Engineer: The target is a DNA-directed RNA polymerase subunit from asterids, possibly a single domain: MLQKSITICLLGDFSSKKATKYLVLFSCVTFKPLRGEILDGVVHKILKHGVLLRSGPIENIYLSNQKMSDYKYVPGENPIFMNDKLSKIEKDVVVRFSVIGTKYIKVEREFQAVVSLEGDFLGPVS

The starting design is a nanobody: QVQLQESGGGLVQPGGSLRLSCAASGSISSFKLLGWYRQDPGKGRELVALINRLGNTFYAGSVKGRFTISRDNAKNTVYLEMSSLKPEDTAVYYCNAFRITSYGQPEDFWGQGTQVTVSS

Predicted starting complex, target first:
């Protein structure tokens, strides 16, 4: 999941009487979830169409209701998802999932990890 | 394609009882969850009770101990027995059936609703 990347940016010198542009190169380690990776994440938002989660440094994780197996959206003041065994996925619950890919969200200018509960031993872990 | 039809709503005094029925046009044995929801005008729909294939139930806290959900697979009917009714139970009650198709797609079916009015 760890990657080495190079970032380039332009900097100006505000203390100078003339405009100066700097090219800055640096190497860093980034965190990117890999397809098929199993992670645990915390639910931070319940929507009718799915669930938003966070997992350590990954703050933008989306679980679609179509990838929840047999969980049904249950509306109310504090909405939840509930399966046929009456197990609940609600805000602040830890959920184990598999990564199926990433999606670039143009409006947000960031990547969203797309995840699934389809598979053995996936779902709420508490 | 399954159609759900509620019946049994009406006007009742506080402390009274009603039994709601939800008749399905087809077999209910394929549904993973069956349930009752209710809605006041101007508010969102809220859960009242759920029942799974094994007969295990879940109730909203506001109705627990007063309402009982049940199912009769032979009659393709879901029931909600309501007792000790209060004015705050006044709402339109909706039957819901939920399943996952053989292709993995979630399906929800809703009834048209039946009015329950509890007046002092």
């Amino acid at each position: 999941m760890l990657q080495k990347s190079i970032t380039i940016c332009l900097l100006g010198d505000f203390s100078s009487k003339k405009a100066t542009k700097y090219l800055v190169l640096f190497s860093c380690v980034t965190f990117k979830p890999l397809r098929g990776e199993i992670l645990d994440g915390v639910v931070h938002k319940i929507l009718k169409h799915g669930v938003l989660l966070r997992s350590g440094p990954i703050e933008n994780i989306y679980l679609s209701n179509q990838k929840m197996s047999d969980y049904k959206y249950v509306p109310g003041e504090n909405p939840i998802f509930m399966n046929d065994k009456l197990s609940k996925i609600e805000k602040d619950v830890v959920v184990r999932f598999s990564v199926i890919g990433t999606k670039y969200i143009k409006v947000e200018r960031e990547f969203q990890a797309v995840v699934s509960l389809e598979g053995d031993f996936l779902g709420p872990v508490s | 394609q399954v159609q759900l039809q509620e019946s049994g709503g009406g006007l009742v005094q506080p402390g009274g009882s009603l039994r709601l029925s939800c008749a399905a046009s087809g077999s209910i044995s394929s549904f993973k969850l069956l349930g009752w929801y209710r809605q006041d005008p101007g508010k969102g729909r809220e859960l009242v009770a759920l029942i799974n294939r094994l007969g295990n139930t879940f109730y909203a806290g506001s109705v627990k101990g007063r309402f009982t959900i049940s199912r009769d697979n032979a009659k393709n009917t879901v029931y909600l027995e309501m007792s000790s009714l209060k004015p705050e139970d006044t709402a339109v009650y909706y039957c819901n059936a939920f399943r996952i198709t053989s292709y993995g797609q979630p399906e929800d079916f809703w009834g048209q609703g039946t009015q329950v009015t509890v007046s002092s």

How does it sit?

Analyst: Every structure and binding outcome here is computed rather than measured. Numbering is sequential along each chain, not an antibody scheme.

The nanobody covers target strands and their neighboring loops. Target K72 receives a salt bridge from binder D108 and a hydrogen bond from binder N96, while binder L33, Y37 and F98 pack around it. Binder L47, L50 and F58 cover a hydrophobic patch of target V74, M82 and L86. In a target loop, D84 pairs with binder K32, and its backbone hydrogen-bonds to binder N52.

Engineer: True or false: a design with T57G, I100K and D108P binds about as well as this starting baseline.

Analyst: False; it is predicted to bind far worse, with no reliable pose. Proline cannot keep D108's salt bridge to target K72 and may distort CDR3. That is a plausible cause, but I100 also rests against target S69 and T57 grazes target L86, so the blame cannot be assigned.

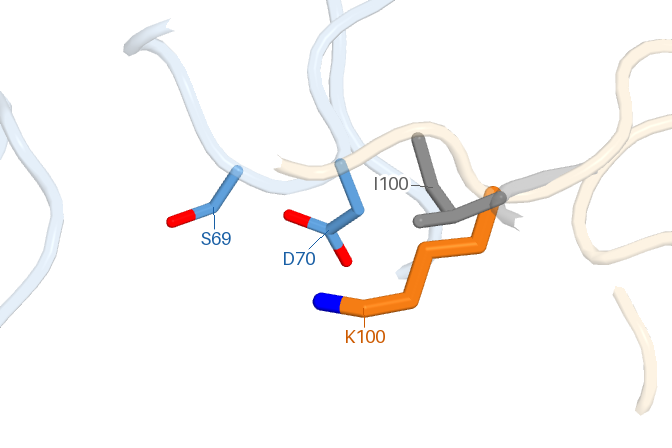
I100K overlaid on the baseline pose near target S69 and D70, with the old side chain gray, the new one orange and target residues blue. Dashes in these pictures mark polar contacts in a single prediction; only those that persist from model to model count as bonds in the text.

Engineer: How does F98E alter the way the binder recognizes the target?

Analyst: Predicted recognition worsens sharply. In CDR3, F98 lies against target D70, Y71 and K72, and with glutamate no convincing placement emerges. Losing the ring's packing surface while bringing a negative charge near target D70 probably outweighs any attraction to the lysine.

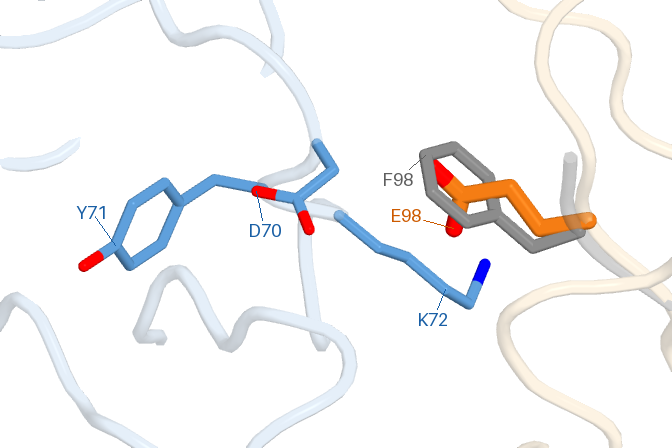
F98E overlaid on the baseline pose beside target D70, Y71 and K72.

Engineer: Would swapping the baseline for a design with K32F and F98Y improve our hit?

Analyst: No, it is a predicted setback. Phenylalanine in CDR1 cannot replace K32's salt bridge to target D84, and tyrosine adds a hydroxyl to the ring against target K72. Either could hurt, and the new pose is too uncertain to say more.

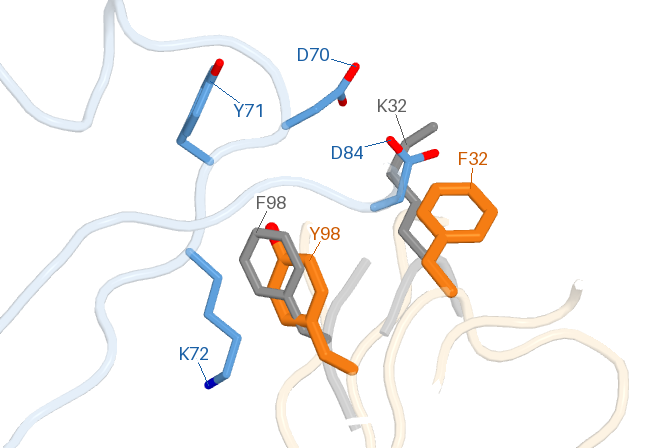
F98Y and K32F with target D70, Y71, K72 and D84.

Engineer: Describe the change in predicted affinity from N52R, N56S and F98Y.

Analyst: Predicted affinity falls steeply, leaving no dependable pose. In CDR2, N52 hydrogen-bonds to the backbone of target D84, while N56 only brushes target L86. A long arginine may not fit that short-range bond, though the accompanying mutations could contribute too.

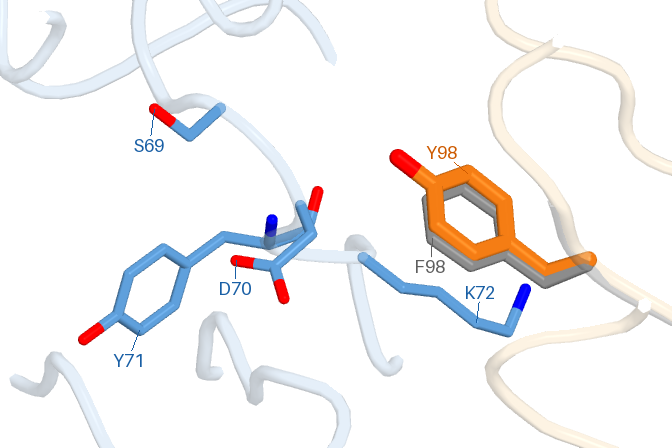
F98Y overlaid on the baseline pose near target S69, D70, Y71 and K72.

Engineer: What is your best estimate: do K32H, L50V and F98Q strengthen, weaken or preserve binding?

Analyst: They weaken it greatly, by this prediction, and the binder's position is unresolved. Histidine is a mostly uncharged partner for target D84, valine has less reach toward target M82, and glutamine offers target Y71 and K72 no aromatic face. These losses may add up.

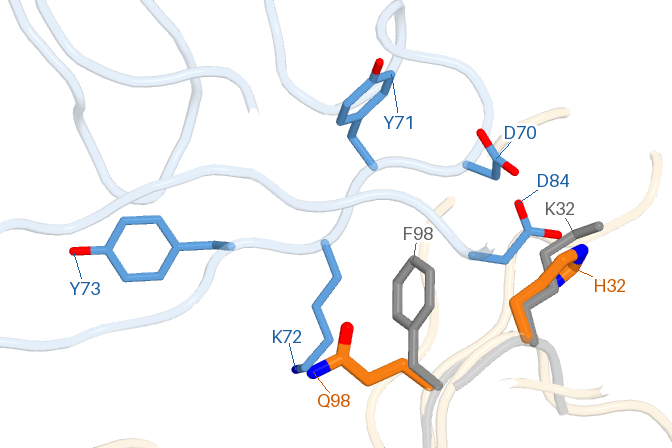
F98Q and K32H overlaid on the baseline pose with target D70, Y71, K72, Y73 and D84.

Engineer: True or false: a design with G55S, T57A and F58V binds about as well as the baseline.

Analyst: False; it is predicted to bind better, and all three CDR2 mutations enter the baseline. V58 covers target M82 and L86 as phenylalanine does, position 57 still grazes target L86, and position 55 has no lasting contact either way. A smaller hydrophobic residue seems sufficient at 58, but the contacts don't explain the gain.

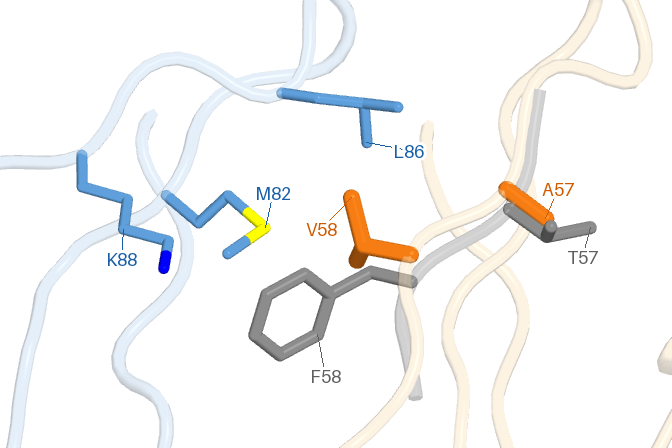
F58V and T57A beside target M82, L86 and K88.

Engineer: How does K32R alter recognition?

Analyst: Predicted recognition is essentially unchanged, so lysine stays. In this baseline K32 pairs with target D70, whereas arginine bridges to both target D70 and D84. Binder E46 also comes near target E77, and those like charges may offset the added attraction.

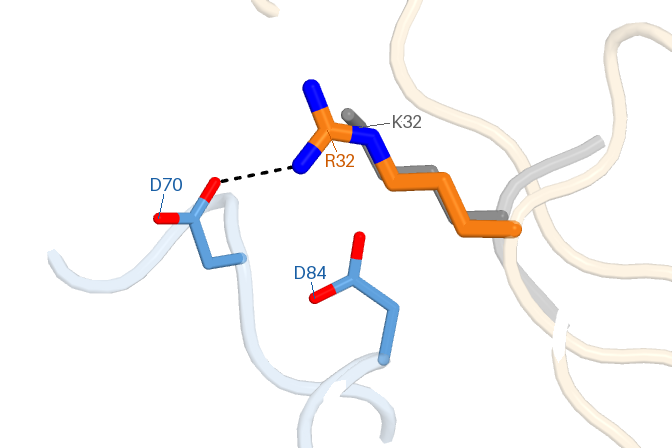
K32R with target D70 and D84.

Engineer: Would adopting Q105N improve our hit?

Analyst: No, it is predicted to be a lateral change and isn't kept. Q105 in CDR3 hydrogen-bonds to target Q66, which the shorter asparagine hardly reaches. That bond apparently contributes little.

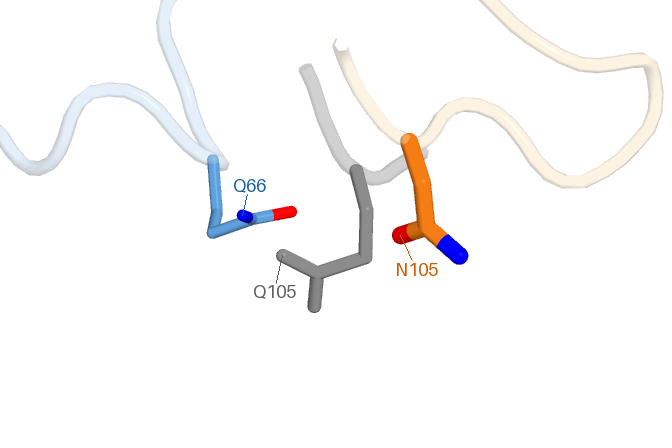
Q105N beside target Q66.

Engineer: What happens to predicted affinity with K32R and I100V together?

Analyst: Predicted affinity rises, and this becomes the baseline. R32 rests against target D84, giving up lysine's salt bridge to target D70. Where I100 packs against target D70, valine only skims it and target S69, and binder P106 now settles against that serine. Since K32R alone is neutral, the smaller valine may help CDR3 seat itself, alone or together with arginine.

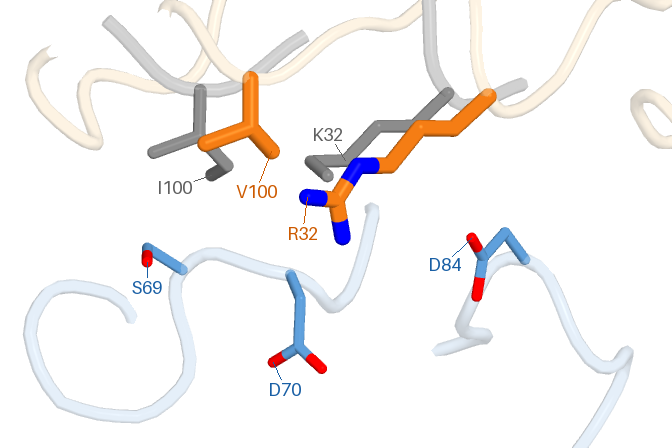
K32R and I100V with target S69, D70 and D84.

Engineer: Would you expect L50D and G104H to strengthen, weaken or preserve binding?

Analyst: The expectation is much weaker binding, with no trustworthy pose. L50 lies against target M82, so aspartate would put a charge on a hydrophobic patch, where shedding water is costly. G104 only brushes target S69, but replacing a flexible glycine could also disturb CDR3.

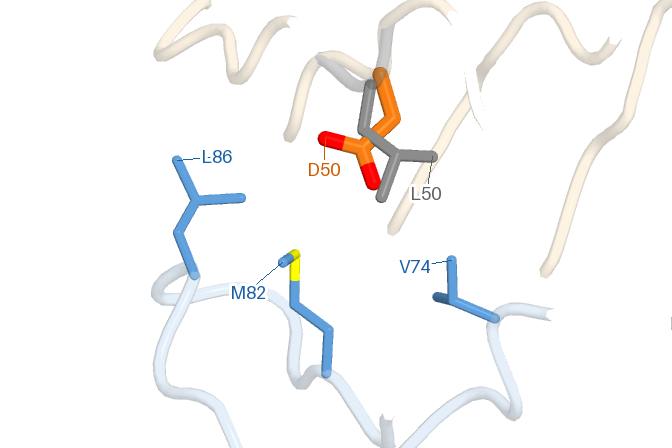
L50D overlaid on the baseline pose near target V74, M82 and L86.

Engineer: True or false: a design with V100Y and G104R roughly matches the baseline.

Analyst: False; it is predicted to bind worse. Both original residues make only glancing contact. Y100 hydrogen-bonds to the backbone of target N65 and D70 and packs against the latter, while R104 forms a salt bridge with target E118. However, binder P106 loses its packing against target S69. The larger side chains may gain their contacts at the expense of the loop's fit.

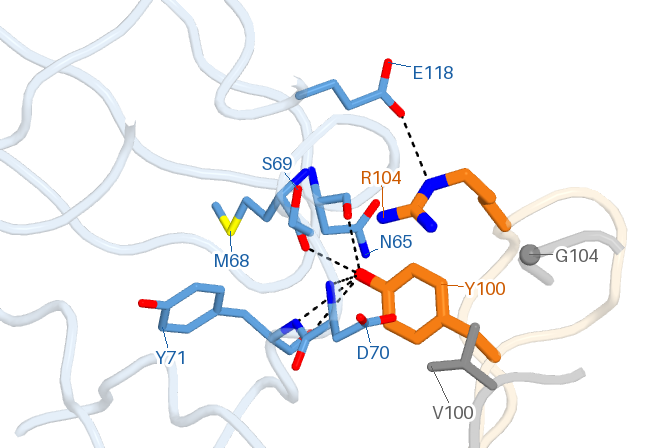
V100Y and G104R with target N65, S69, D70 and E118.

Engineer: How do N52D and N56F alter recognition?

Analyst: Predicted recognition becomes far worse, and no clear binding mode remains. Aspartate lacks the amide donor that N52 can offer the backbone of target D84, and it brings like charges together. Phenylalanine also adds bulk where N56 skims target L86, so neither mutation can be singled out.

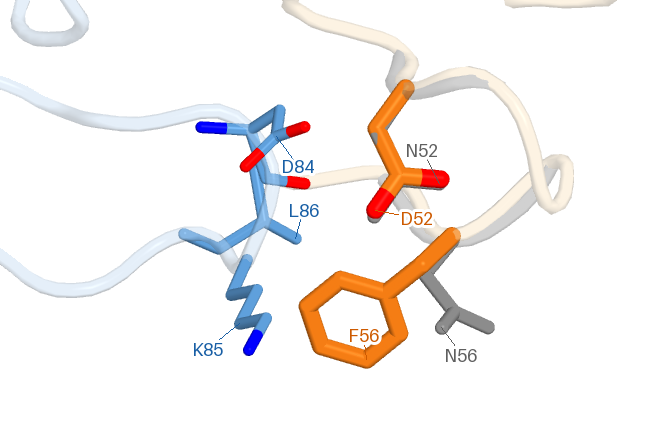
N52D and N56F overlaid on the baseline pose with target D84, K85 and L86.

Engineer: Would switching to R53K improve our hit?

Analyst: No, the prediction is a sideways move, so arginine stays. R53 in CDR2 forms a salt bridge with target D84, while lysine makes no persistent contact. The bridge seems dispensable, perhaps because water competes well for those charges.

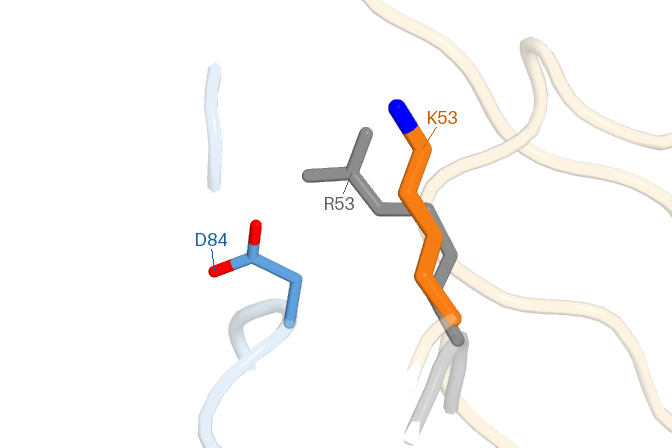
R53K near target D84.

Engineer: Describe the change in predicted affinity from R32T, F98Q and P106N.

Analyst: Predicted affinity drops sharply, without a credible pose. In the baseline, R32 leans on target D84, F98 on target D70 through K72, and P106 on target S69. Losing the ring fits the other nonaromatic replacements at 98, although the other mutations may share responsibility.

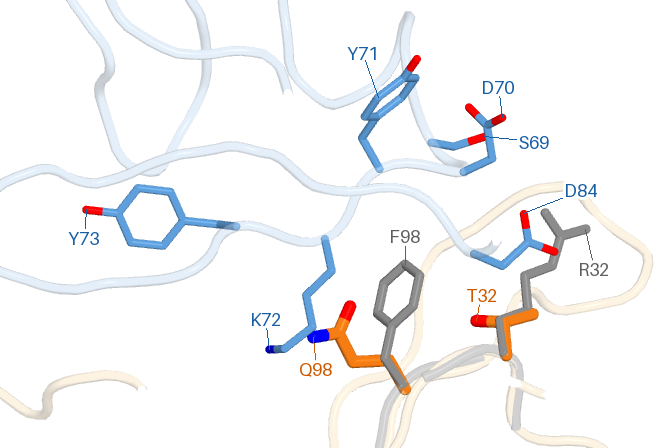
F98Q and R32T overlaid on the baseline pose with target D70, Y71, K72 and D84.

Engineer: By your estimate, do L33F, V100T and D108E strengthen, weaken or preserve binding?

Analyst: They weaken predicted binding severely, and the placement becomes uncertain. L33 in CDR1 fits against target K72, N83 and D84, and D108 pairs with that same lysine. Enlarging both could crowd it. Threonine resembles the lightly contacting V100 in size, but its own effect is unknown.

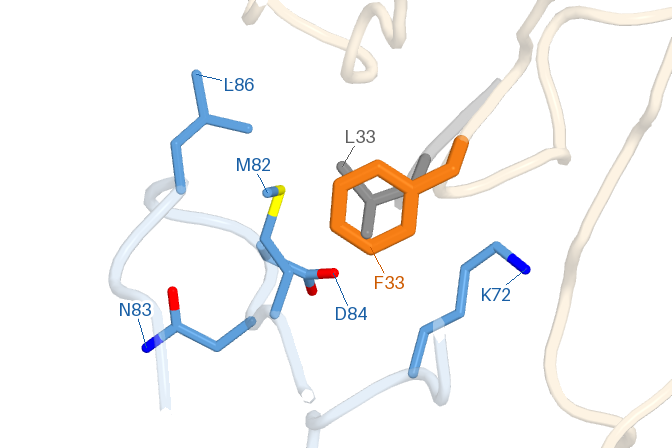
L33F among target K72, M82, N83, D84 and L86.

Engineer: True or false: a design with N56W and D108E binds about as well as the baseline.

Analyst: False; its modelled binding is worse. Position 56 still just brushes target L86, E108 retains the salt bridge to target K72, and binder Y37 gains a hydrogen bond to that lysine. These contacts don't account for the decline. Strain in the longer glutamate or poorly accommodated tryptophan are possibilities.

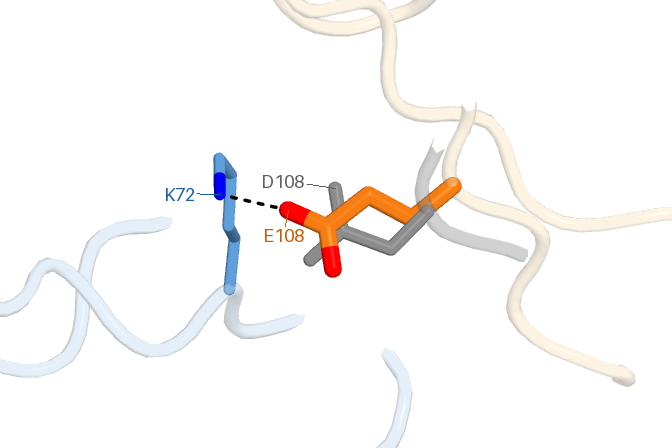
D108E beside target K72.

Engineer: How does F98W alter recognition?

Analyst: Predicted recognition improves, and the mutation is kept. Like phenylalanine, tryptophan lies against target D70, Y71 and K72. Its broader ring probably covers that stretch better, even though binder Y37 stops packing against target K72 and binder P106 against target S69.

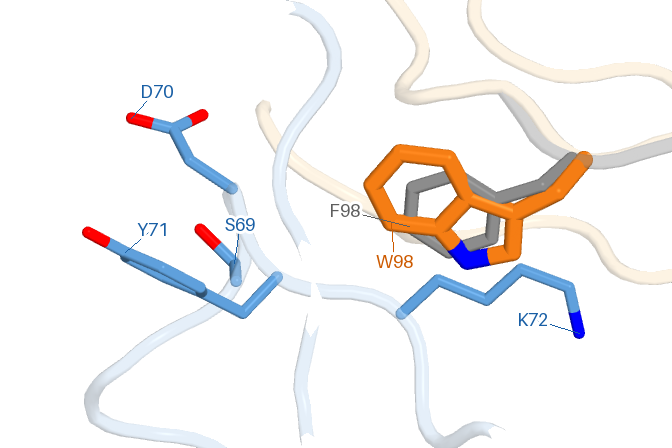
F98W with target S69, D70, Y71 and K72.

Engineer: Which design is best overall?

Analyst: The one carrying K32R, G55S, T57A, F58V, F98W and I100V: QVQLQESGGGLVQPGGSLRLSCAASGSISSFRLLGWYRQDPGKGRELVALINRLSNAVYAGSVKGRFTISRDNAKNTVYLEMSSLKPEDTAVYYCNAWRVTSYGQPEDFWGQGTQVTVSS

It is predicted to bind far better than the start, with moderate confidence in the modelled interface.

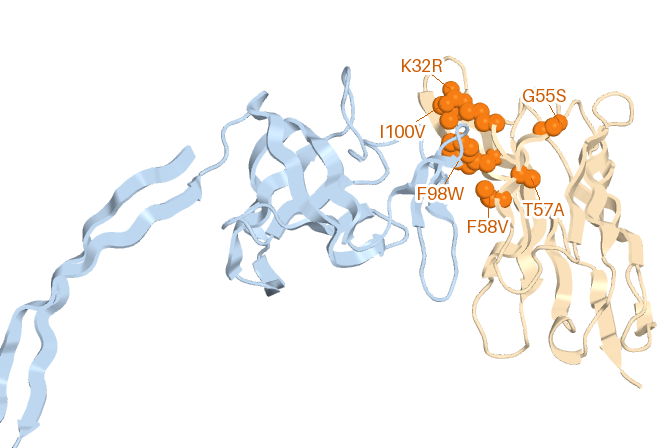
The final complex, with the target pale blue, the binder pale orange and side chains that differ from the start as orange spheres.

Engineer: What does this target want from a binder?

Analyst: The predictions favor enclosing target K72 with a broad aromatic at binder position 98, tryptophan being the best tried, alongside leucine at 33, a hydrogen-bonding asparagine at 96 and aspartate at 108. They also favor hydrophobic cover for target V74, P75, M82 and L86, supplied by binder Y37, L47, L50 and V58.

At the acidic loops, binder R32 pairs with target D70 and rests on target D84, whose backbone bonds to the neutral binder N52. In the framework, binder R45 adds a backbone hydrogen bond to target G76, although binder E46 remains near the like-charged target E77.

The predictions argue most directly against replacing the ring at binder 98 with an acid. Combined mutations also caution against charge at binder 50 or 52, extra bulk at 33, 100 or 104, and replacing D108. Overall, they favor a close fit around the target's lysine and hydrophobic patch over extra polar contacts at the edges.